# A helical minibinder against a Butyrivibrio fibronectin type-III domain-containing protein

A tryptophan on a loop marked the middle of the site on the target, a fibronectin type-III domain-containing protein from Butyrivibrio. Around it lay aliphatic side chains, basic residues and accessible backbone groups. Every structure and outcome described here was computed, and none was measured.

Target sequence: MQKAQIHLQMQLQKKLQKEERMMIKSIKKAFVLGMTSLILFAGLPATTAHAADSEPIHTVTSVSGKESNPVVTYELKFDKTRVTDGRIAVLYDPEVLTLAQGKGNVNFSERDFNKDYKEGDQTGVSFAFVHDEGKYVKGSLLTLTFYVKPGIESQSTTFKTEVFQISDGDKDVLTNVVLDDTVEVGRPKLVAPANVQATQGLIGVDVSWDEVPGADGYTVYRAESENGTYKVLGSTSGNSYNNLWVNKNRTYYFQVKAYQKQGKEKVYSEPSAPVSIKVKGLLEKLGG

Starting binder sequence: MEKEVYEHMLKLLKVDTLDEMEDLYRQAEKLMVKVEKAIDEAEKSDSDDAEADAFKYTDMYINLMQGREDIADLYEKKKKKLQ

The predicted pose of the binder on its target:
Amino acid sequence: MQKAQIHLQMQLQKKLQKEERMMIKSIKKAFVLGMTSLILFAGLPATTAHAADSEPIHTVTSVSGKESNPVVTYELKFDKTRVTDGRIAVLYDPEVLTLAQGKGNVNFSERDFNKDYKEGDQTGVSFAFVHDEGKYVKGSLLTLTFYVKPGIESQSTTFKTEVFQISDGDKDVLTNVVLDDTVEVGRPKLVAPANVQATQGLIGVDVSWDEVPGADGYTVYRAESENGTYKVLGSTSGNSYNNLWVNKNRTYYFQVKAYQKQGKEKVYSEPSAPVSIKVKGLLEKLGG
Amino acid sequence: MEKEVYEHMLKLLKVDTLDEMEDLYRQAEKLMVKVEKAIDEAEKSDSDDAEADAFKYTDMYINLMQGREDIADLYEKKKKKLQ
Repeated sequence: MQKAQIHLQMQLQKKLQKEERMMIKSIKKAFVLGMTSLILFAGLPATTAHAADSEPIHTVTSVSGKESNPVVTYELKFDKTRVTDGRIAVLYDPEVLTLAQGKGNVNFSERDFNKDYKEGDQTGVSFAFVHDEGKYVKGSLLTLTFYVKPGIESQSTTFKTEVFQISDGDKDVLTNVVLDDTVEVGRPKLVAPANVQATQGLIGVDVSWDEVPGADGYTVYRAESENGTYKVLGSTSGNSYNNLWVNKNRTYYFQVKAYQKQGKEKVYSEPSAPVSIKVKGLLEKLGG
Repeated sequence: MEKEVYEHMLKLLKVDTLDEMEDLYRQAEKLMVKVEKAIDEAEKSDSDDAEADAFKYTDMYINLMQGREDIADLYEKKKKKLQ
């Protein structure tokens, strides 16, 4: 009975290995997992490194690039280890991150990279690899790059790494290892601009406000009643705006929104409290 | 066109003689024709900027019209003062 059970388990394991190899036999060499390099500059890099307990594997995550277009880089790294084959999944939150590129970083004869991996309701990437003679692997086994979705406020997001199996040809080196790695993403929520003031100059109305921390710029709006339709006048990166063409004996209401550029989009604050001004004619003004 | 209207408004702030007032009155009428044409063109345009341009040009037109009325009032006041 004990010998028959061991034999059945060995046959099942060989069948699963065969099926996995058949699944990856159509792997193209992925020297070209996209040709797009990371677009990096002047960001605030945040790097997190996590290691499995007593395992030769760990993750490194970092954030780089401009705050308007940050890039999250995930690396799955080995200590120097001989391997013949493996199967891995990385789960991430698709509401926070968009996969830009994935690359398996080994010269294995067979590789299968699936950017559309699903595990129940969870979204991820899977990577499988085979090399009959085995190789020493040190450094990055898998590299993923992500964009942060627009409108994401400062938060933590988690990568769940599942190492189903990694073998050295004689035995499984890793079986059912799970690593969690958390990275901080997003930008602070913008507050509405404060202390909005309108003053009439020689020609036009000057609108000013206090700078909003984290803003990339501001959009100025005008209405002819407090609860009326606010139309866009324009945008500026500074904290003032001149509405040049104003008509005498009109009361105008101004509001300002701060914004952040997130990719090609603008993400706006709530509008400021409206400020009003009754415009004098050019000849009614002193000095004119 | 916008620069011309701005410069016109600066001259209005400094106007003094009856001859200057007549010149600015005529200039206002010429600029109003240009601006009205620009409003018409913006209203026919499919560009993303067309609505904002029409909004701005309408404000410019009203400014010119009100300034023209102010010139006329100044002219009559100056004329009475000079006899």

The 83-residue binder met that tryptophan, W245, with its first and third helices. Below, residues numbered above 200 belong to the target and the others to the binder. Each candidate was made from the best design so far, called the parent, and compared with it.

## Helix 1 and the target's loops

The first change, E2F, replaced a glutamate that lay against W245 and hydrogen-bonded to it. It was predicted to be a setback. The phenylalanine only grazed the tryptophan, Y6 and K56 lost their packing there, and L13 left L282. Losing the hydrogen-bond acceptor may have loosened the surrounding contacts.

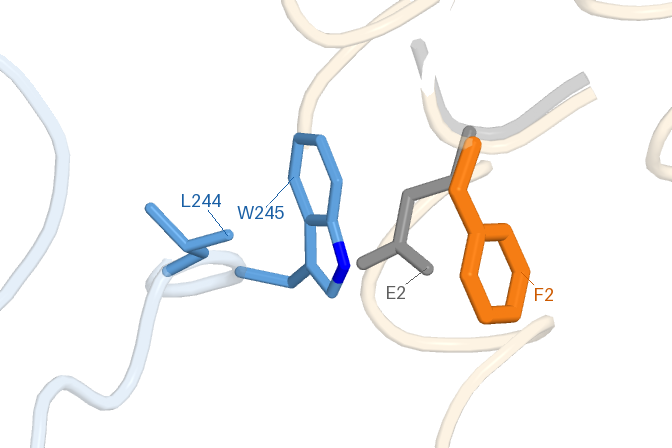
E2F beside target L244 and W245, with the old side chain gray, the new one orange and target residues blue. The close-ups each come from a single predicted structure, whose polar contacts are dashed; only those that persist from model to model count as bonds in the text.

The next candidate combined Y6K, L13M, D70E and A72Y. Y6 had covered I203, L244 and W245, L13 had touched I203 and L282, and D70 had paired with K248 beside L283. A72 had no steady partner. The computed verdict was reduced binding. In a shifted pose, E70 kept the salt bridge and bonded to the L282 backbone, but M13 lost I203 and K6 hardly reached the tyrosine's partners. The lost packing plausibly outweighed the new bond.

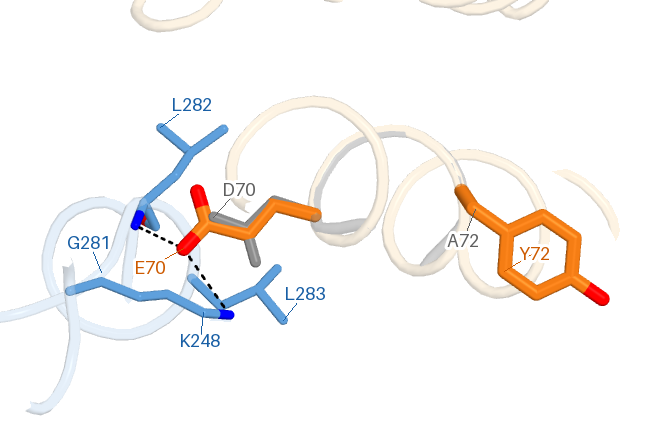
D70E and A72Y with target K248, L282 and L283, the old binder laid onto the new pose.

L13H exchanged only the leucine against I203 and L282. When it was introduced, the modelled complex was tighter. Histidine packed against L202 and L282 and hydrogen-bonded to the L202 backbone, although Y6 slipped off W245. The ring probably suited this spot by offering both a flat surface and a polar nitrogen. L13H was carried forward.

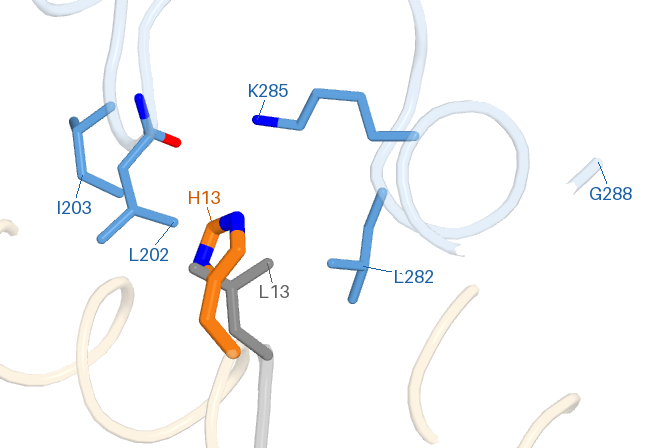
L13H with target L202, I203 and L282.

## Helix 3 along the strands and the tryptophan loop

E2R, M9I, F55W and D70M came together. E2 had bonded to W245, M9 had brushed I203 and W245, F55 had rested on K231, and D70 had paired with K248 while touching L282 and L283. With these changes, the predicted association deteriorated sharply. No reliable pose emerged, though removing two acids opposite a site rich in basic residues may have contributed.

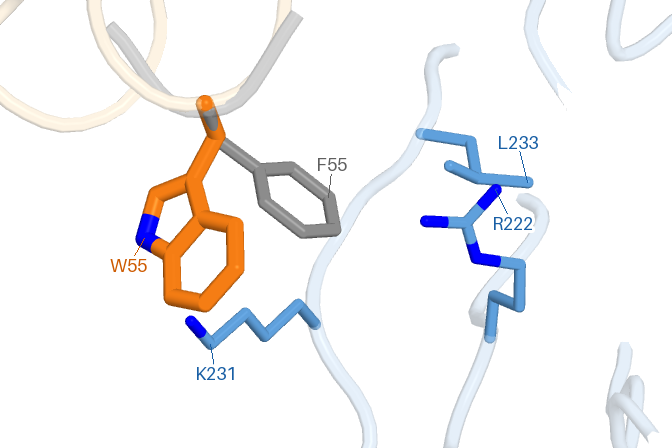
F55W with target R222, K231 and L233, the variant laid onto the earlier design's pose.

F55M, Q66E, A72I and K77M altered the phenylalanine on K231, a glutamine against N247 and K248, and two residues without steady target contacts. The resulting binder was predicted to be tighter than the parent. M55 still lay on K231, E66 preserved the hydrogen bond to the K248 backbone, Y6 regained W245, and D73 reached L283. A negative charge near K248 may have helped, but no single change could be credited. All four were kept.

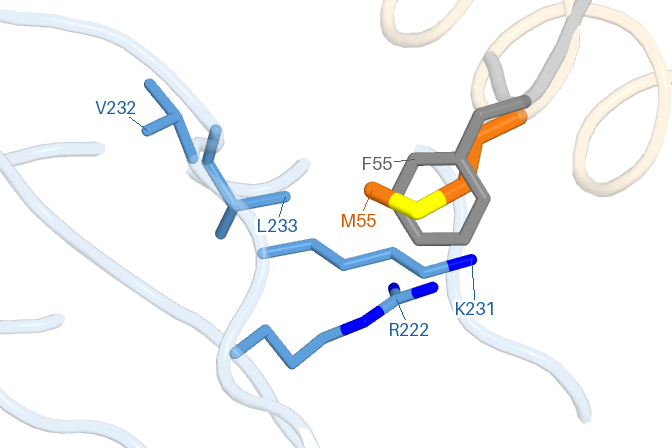
F55M with target R222, K231 and L233.

Y6R, A52Q, M55F and K56L followed. In the parent, Y6 lay over I203, L244 and W245, A52 skimmed V232, M55 met K231, and K56 flanked W245. Under these changes, the interface was expected to weaken. The pose moved, and Q52 bonded to the backbone of V232 and L233 while F55 added L233. However, positions 2, 6 and 56 all lost packing on W245, which probably cost more than the strand contacts returned.

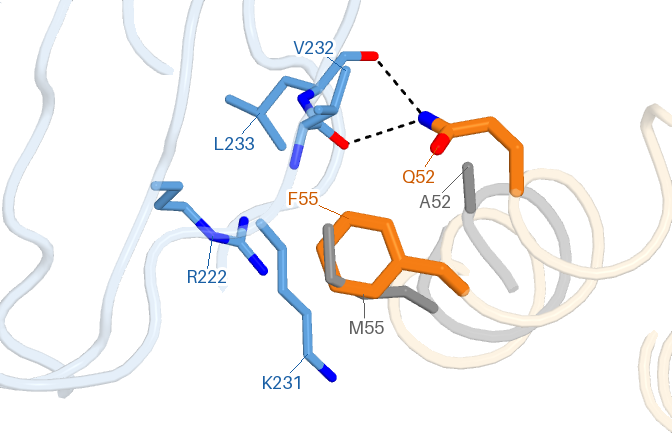
M55F and A52Q with target K231, V232 and L233.

D59I removed an aspartate that formed a salt bridge with R222, leaned on W245 and hydrogen-bonded to N247. It was predicted to be a large setback. Isoleucine touched W245 and V246, but the binder shifted, separating M55 from K231, I62 from N247 and N63 from W245. The carboxylate had apparently held helix 3 in register in a way that a hydrocarbon could not.

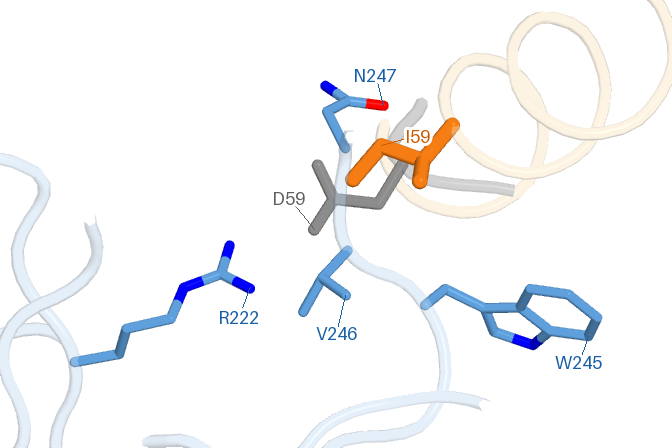
D59I with target R222, W245, V246 and N247.

Another candidate carried Y6K, V15P, M55K and N63I. Y6 and M55 had the contacts just described, V15 sat in a loop with no steady partner, and N63 touched W245 while bonding to N247 and the V246 backbone. The computed verdict was greatly reduced binding. Without a dependable pose the cause stayed uncertain, although K55 might have been repelled by K231.

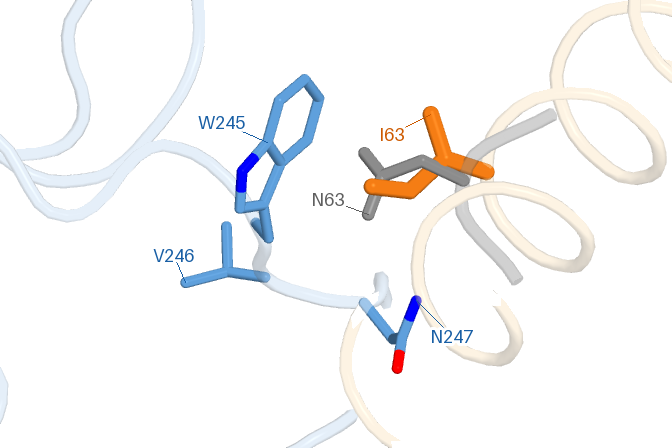
N63I with target W245, V246 and N247.

A52M, N63V and R68K replaced the alanine that skimmed V232, the same hydrogen-bonding asparagine, and an arginine without steady target contact. When they were introduced, the predicted complex was tighter. M52 packed against V232 and L233, V63 stayed on W245, D59 gained a backbone hydrogen bond with N247, and E66 settled against N247. Y6 lost W245 and D70 lost L283. Added nonpolar packing may have compensated for the asparagine's bonds, though the contributions were not separated. This candidate became the parent.

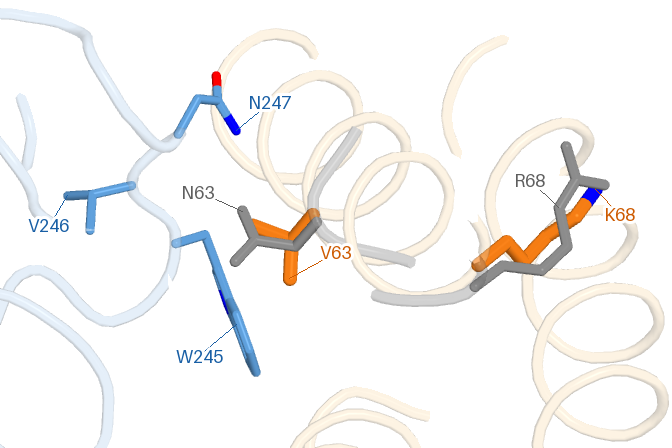
N63V and R68K with target W245, V246 and N247.

L10K, D59K and E66D changed the leucine on I203, the aspartate paired with R222, and the glutamate along N247 and K248. With them, the modelled association seemed to deteriorate severely, and the binder could not be placed with confidence. A lysine facing R222 would turn attraction into repulsion, a plausible cause though not an isolated one.

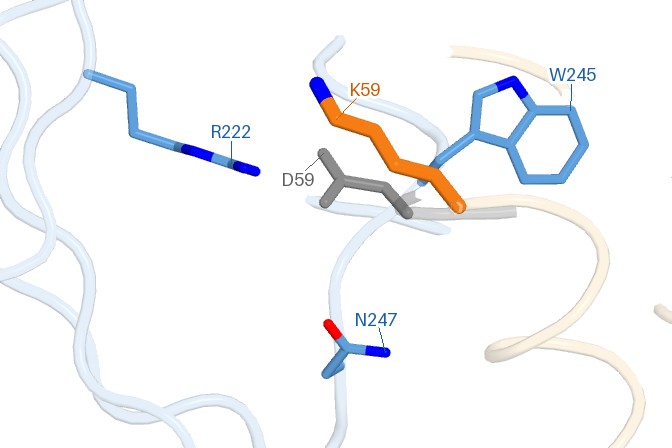
D59K with target R222, W245 and N247.

## The nonpolar surface around I203 and W245

M9Q put an amide in place of the methionine resting on I203. The resulting binder was predicted to be about as tight as the parent, which was retained. Glutamine made only glancing contact with I203 and W245, suggesting that the methionine's packing had contributed little.

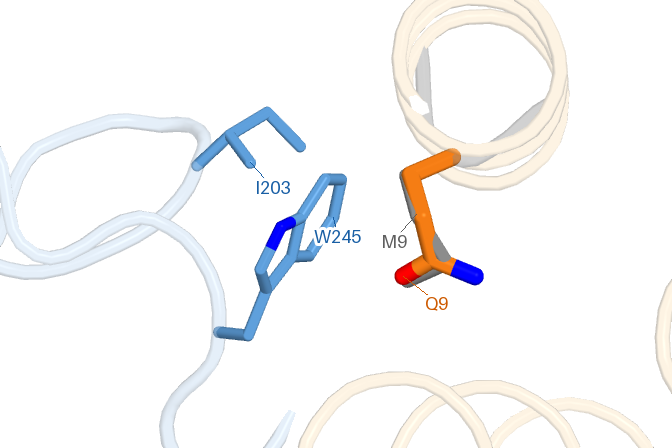
M9Q with target I203 and W245, the old binder laid onto the new pose.

M9F, M52L, K56T and L74F altered residues that touched, respectively, I203, the V232 and L233 pair, W245, and L283. Under these changes, the computed interface became much weaker. Both phenylalanines gained partners, F9 reaching W245 and F74 reaching L282 and L286. Yet L52 lost V232, T56 scarcely met W245, and the backbone bond between D59 and N247 disappeared. The added aromatic bulk apparently did not make up for those losses.

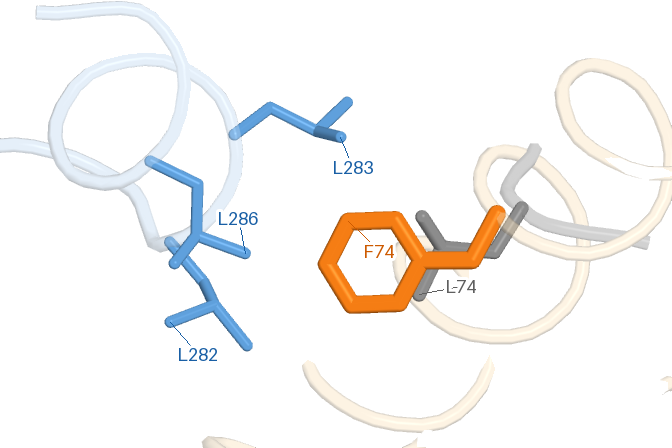
L74F with target L282, L283 and L286.

M60G removed a side chain that lay against W245. By prediction, it was a large setback. Glycine left the tryptophan almost untouched, and the pose shifted. Lost cover for the indole ring was a likely cause, and glycine's flexibility may also have destabilized helix 3.

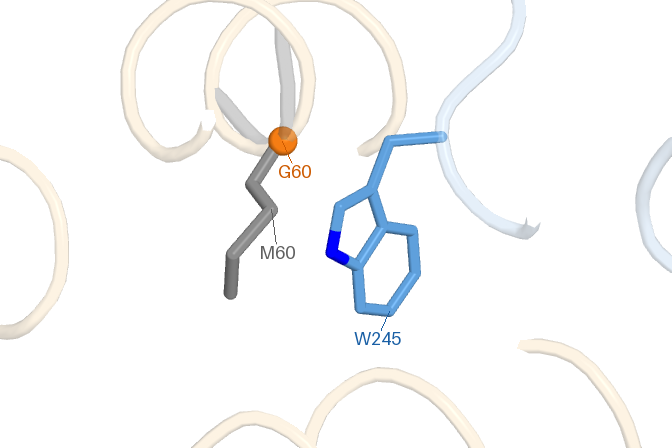
M60G with target W245, the old binder laid onto the new pose.

## The polar contacts and the surface beyond them

E2K, H13L, M55L and K56R were made together. E2 by then only brushed W245, H13 bonded to the L202 backbone, M55 lay on K231, and K56 on W245. The predicted verdict was much reduced binding, with no trustworthy pose. Leucine could not supply the histidine's hydrogen bond, consistent with the earlier result at position 13, but the other changes may have shared the cost.

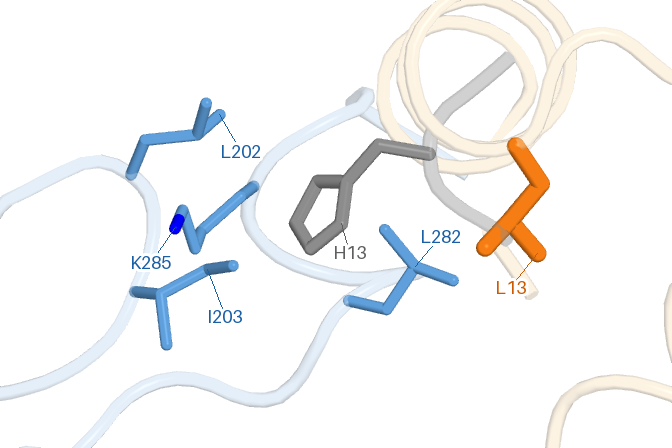
H13L with target L202, I203 and L282, the variant laid onto the earlier design's pose.

R26L changed an arginine on helix 2 that had no lasting contact with the target. When it was introduced, the modelled complex was essentially no tighter or weaker. Leucine found no partner either, which probably explained the result, and the parent stood.

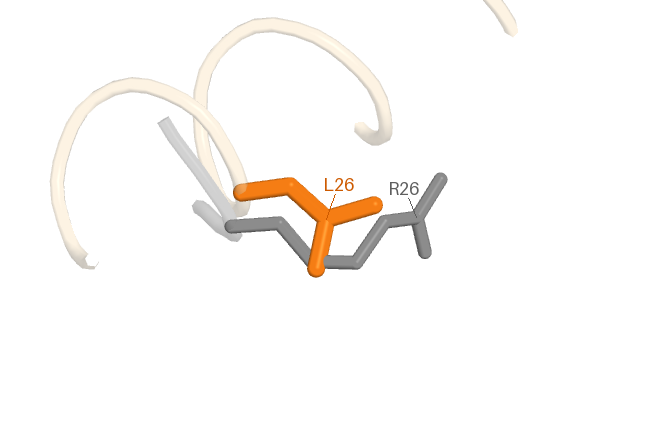
R26L, with no target residue close enough to be drawn.

H13K, M55K and D59I replaced the binder's partners for L202, K231 and R222, respectively. With these changes, the predicted association worsened greatly. No convincing pose was available, but D59I had been very costly alone, and two added lysines may have suited the basic site poorly.

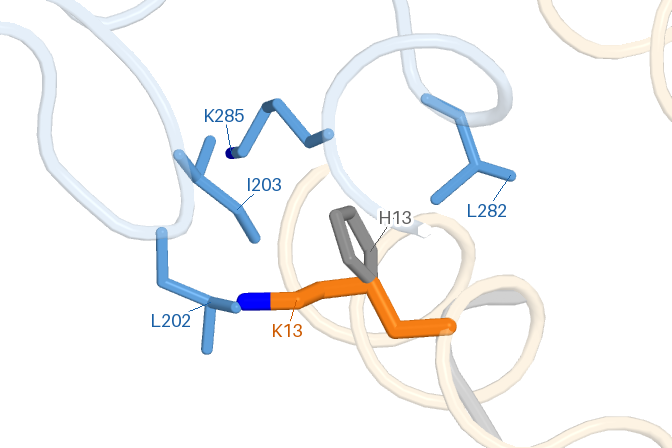
H13K with target L202, I203 and L282, the variant laid onto the earlier design's pose.

Y6R, D59E, I62T and E66L altered the tyrosine on I203 and L244, the aspartate linking R222, W245 and N247, the isoleucine on N247, and the glutamate bonded to the K248 backbone. The resulting binder was predicted to be far looser than the parent. In a displaced pose, E59 kept only the salt bridge and R6 made little contact. T62 and L66 still packed, but the bond to K248 was gone. Keeping the charge at position 59 was apparently not enough to hold the rest in place.

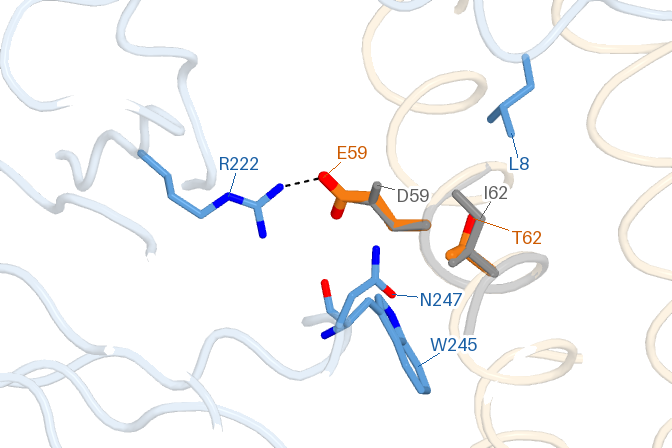
D59E and I62T with target R222, W245 and N247, the old binder laid onto the new pose.

## The interface as a whole

The best design carried L13H, A52M, F55M, N63V, Q66E, R68K, A72I and K77M. It was predicted to bind far better than the starting binder, and its interface was modelled with confidence.

Final binder sequence: MEKEVYEHMLKLHKVDTLDEMEDLYRQAEKLMVKVEKAIDEAEKSDSDDAEMDAMKYTDMYIVLMEGKEDIIDLYEMKKKKLQ

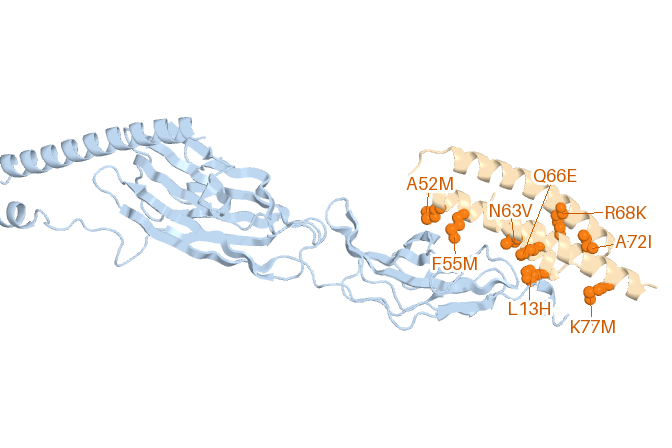
The final complex, with the target pale blue, the binder pale orange and the side chains that differ from the start as orange spheres.

The predictions favored a binder that surrounded W245 with aliphatic surface, supplied by V5, K56, M60 and V63, and placed polar contacts around that core. Single changes gave the clearest evidence for methionine at position 60 against the tryptophan, aspartate at 59 opposite R222, and histidine at 13 for the L202 backbone.

Grouped changes gave less direct support to tyrosine at 6 on I203 and L244, methionines at 52 and 55 along K231 to L233, and acids at 66 and 70 beside K248. Position 9 tolerated glutamine, and position 26 tolerated leucine. The predictions disfavored uncovering W245 or removing the acid at 59, and every candidate that added positive charge facing this basic site fared worse, though always with several changes at once.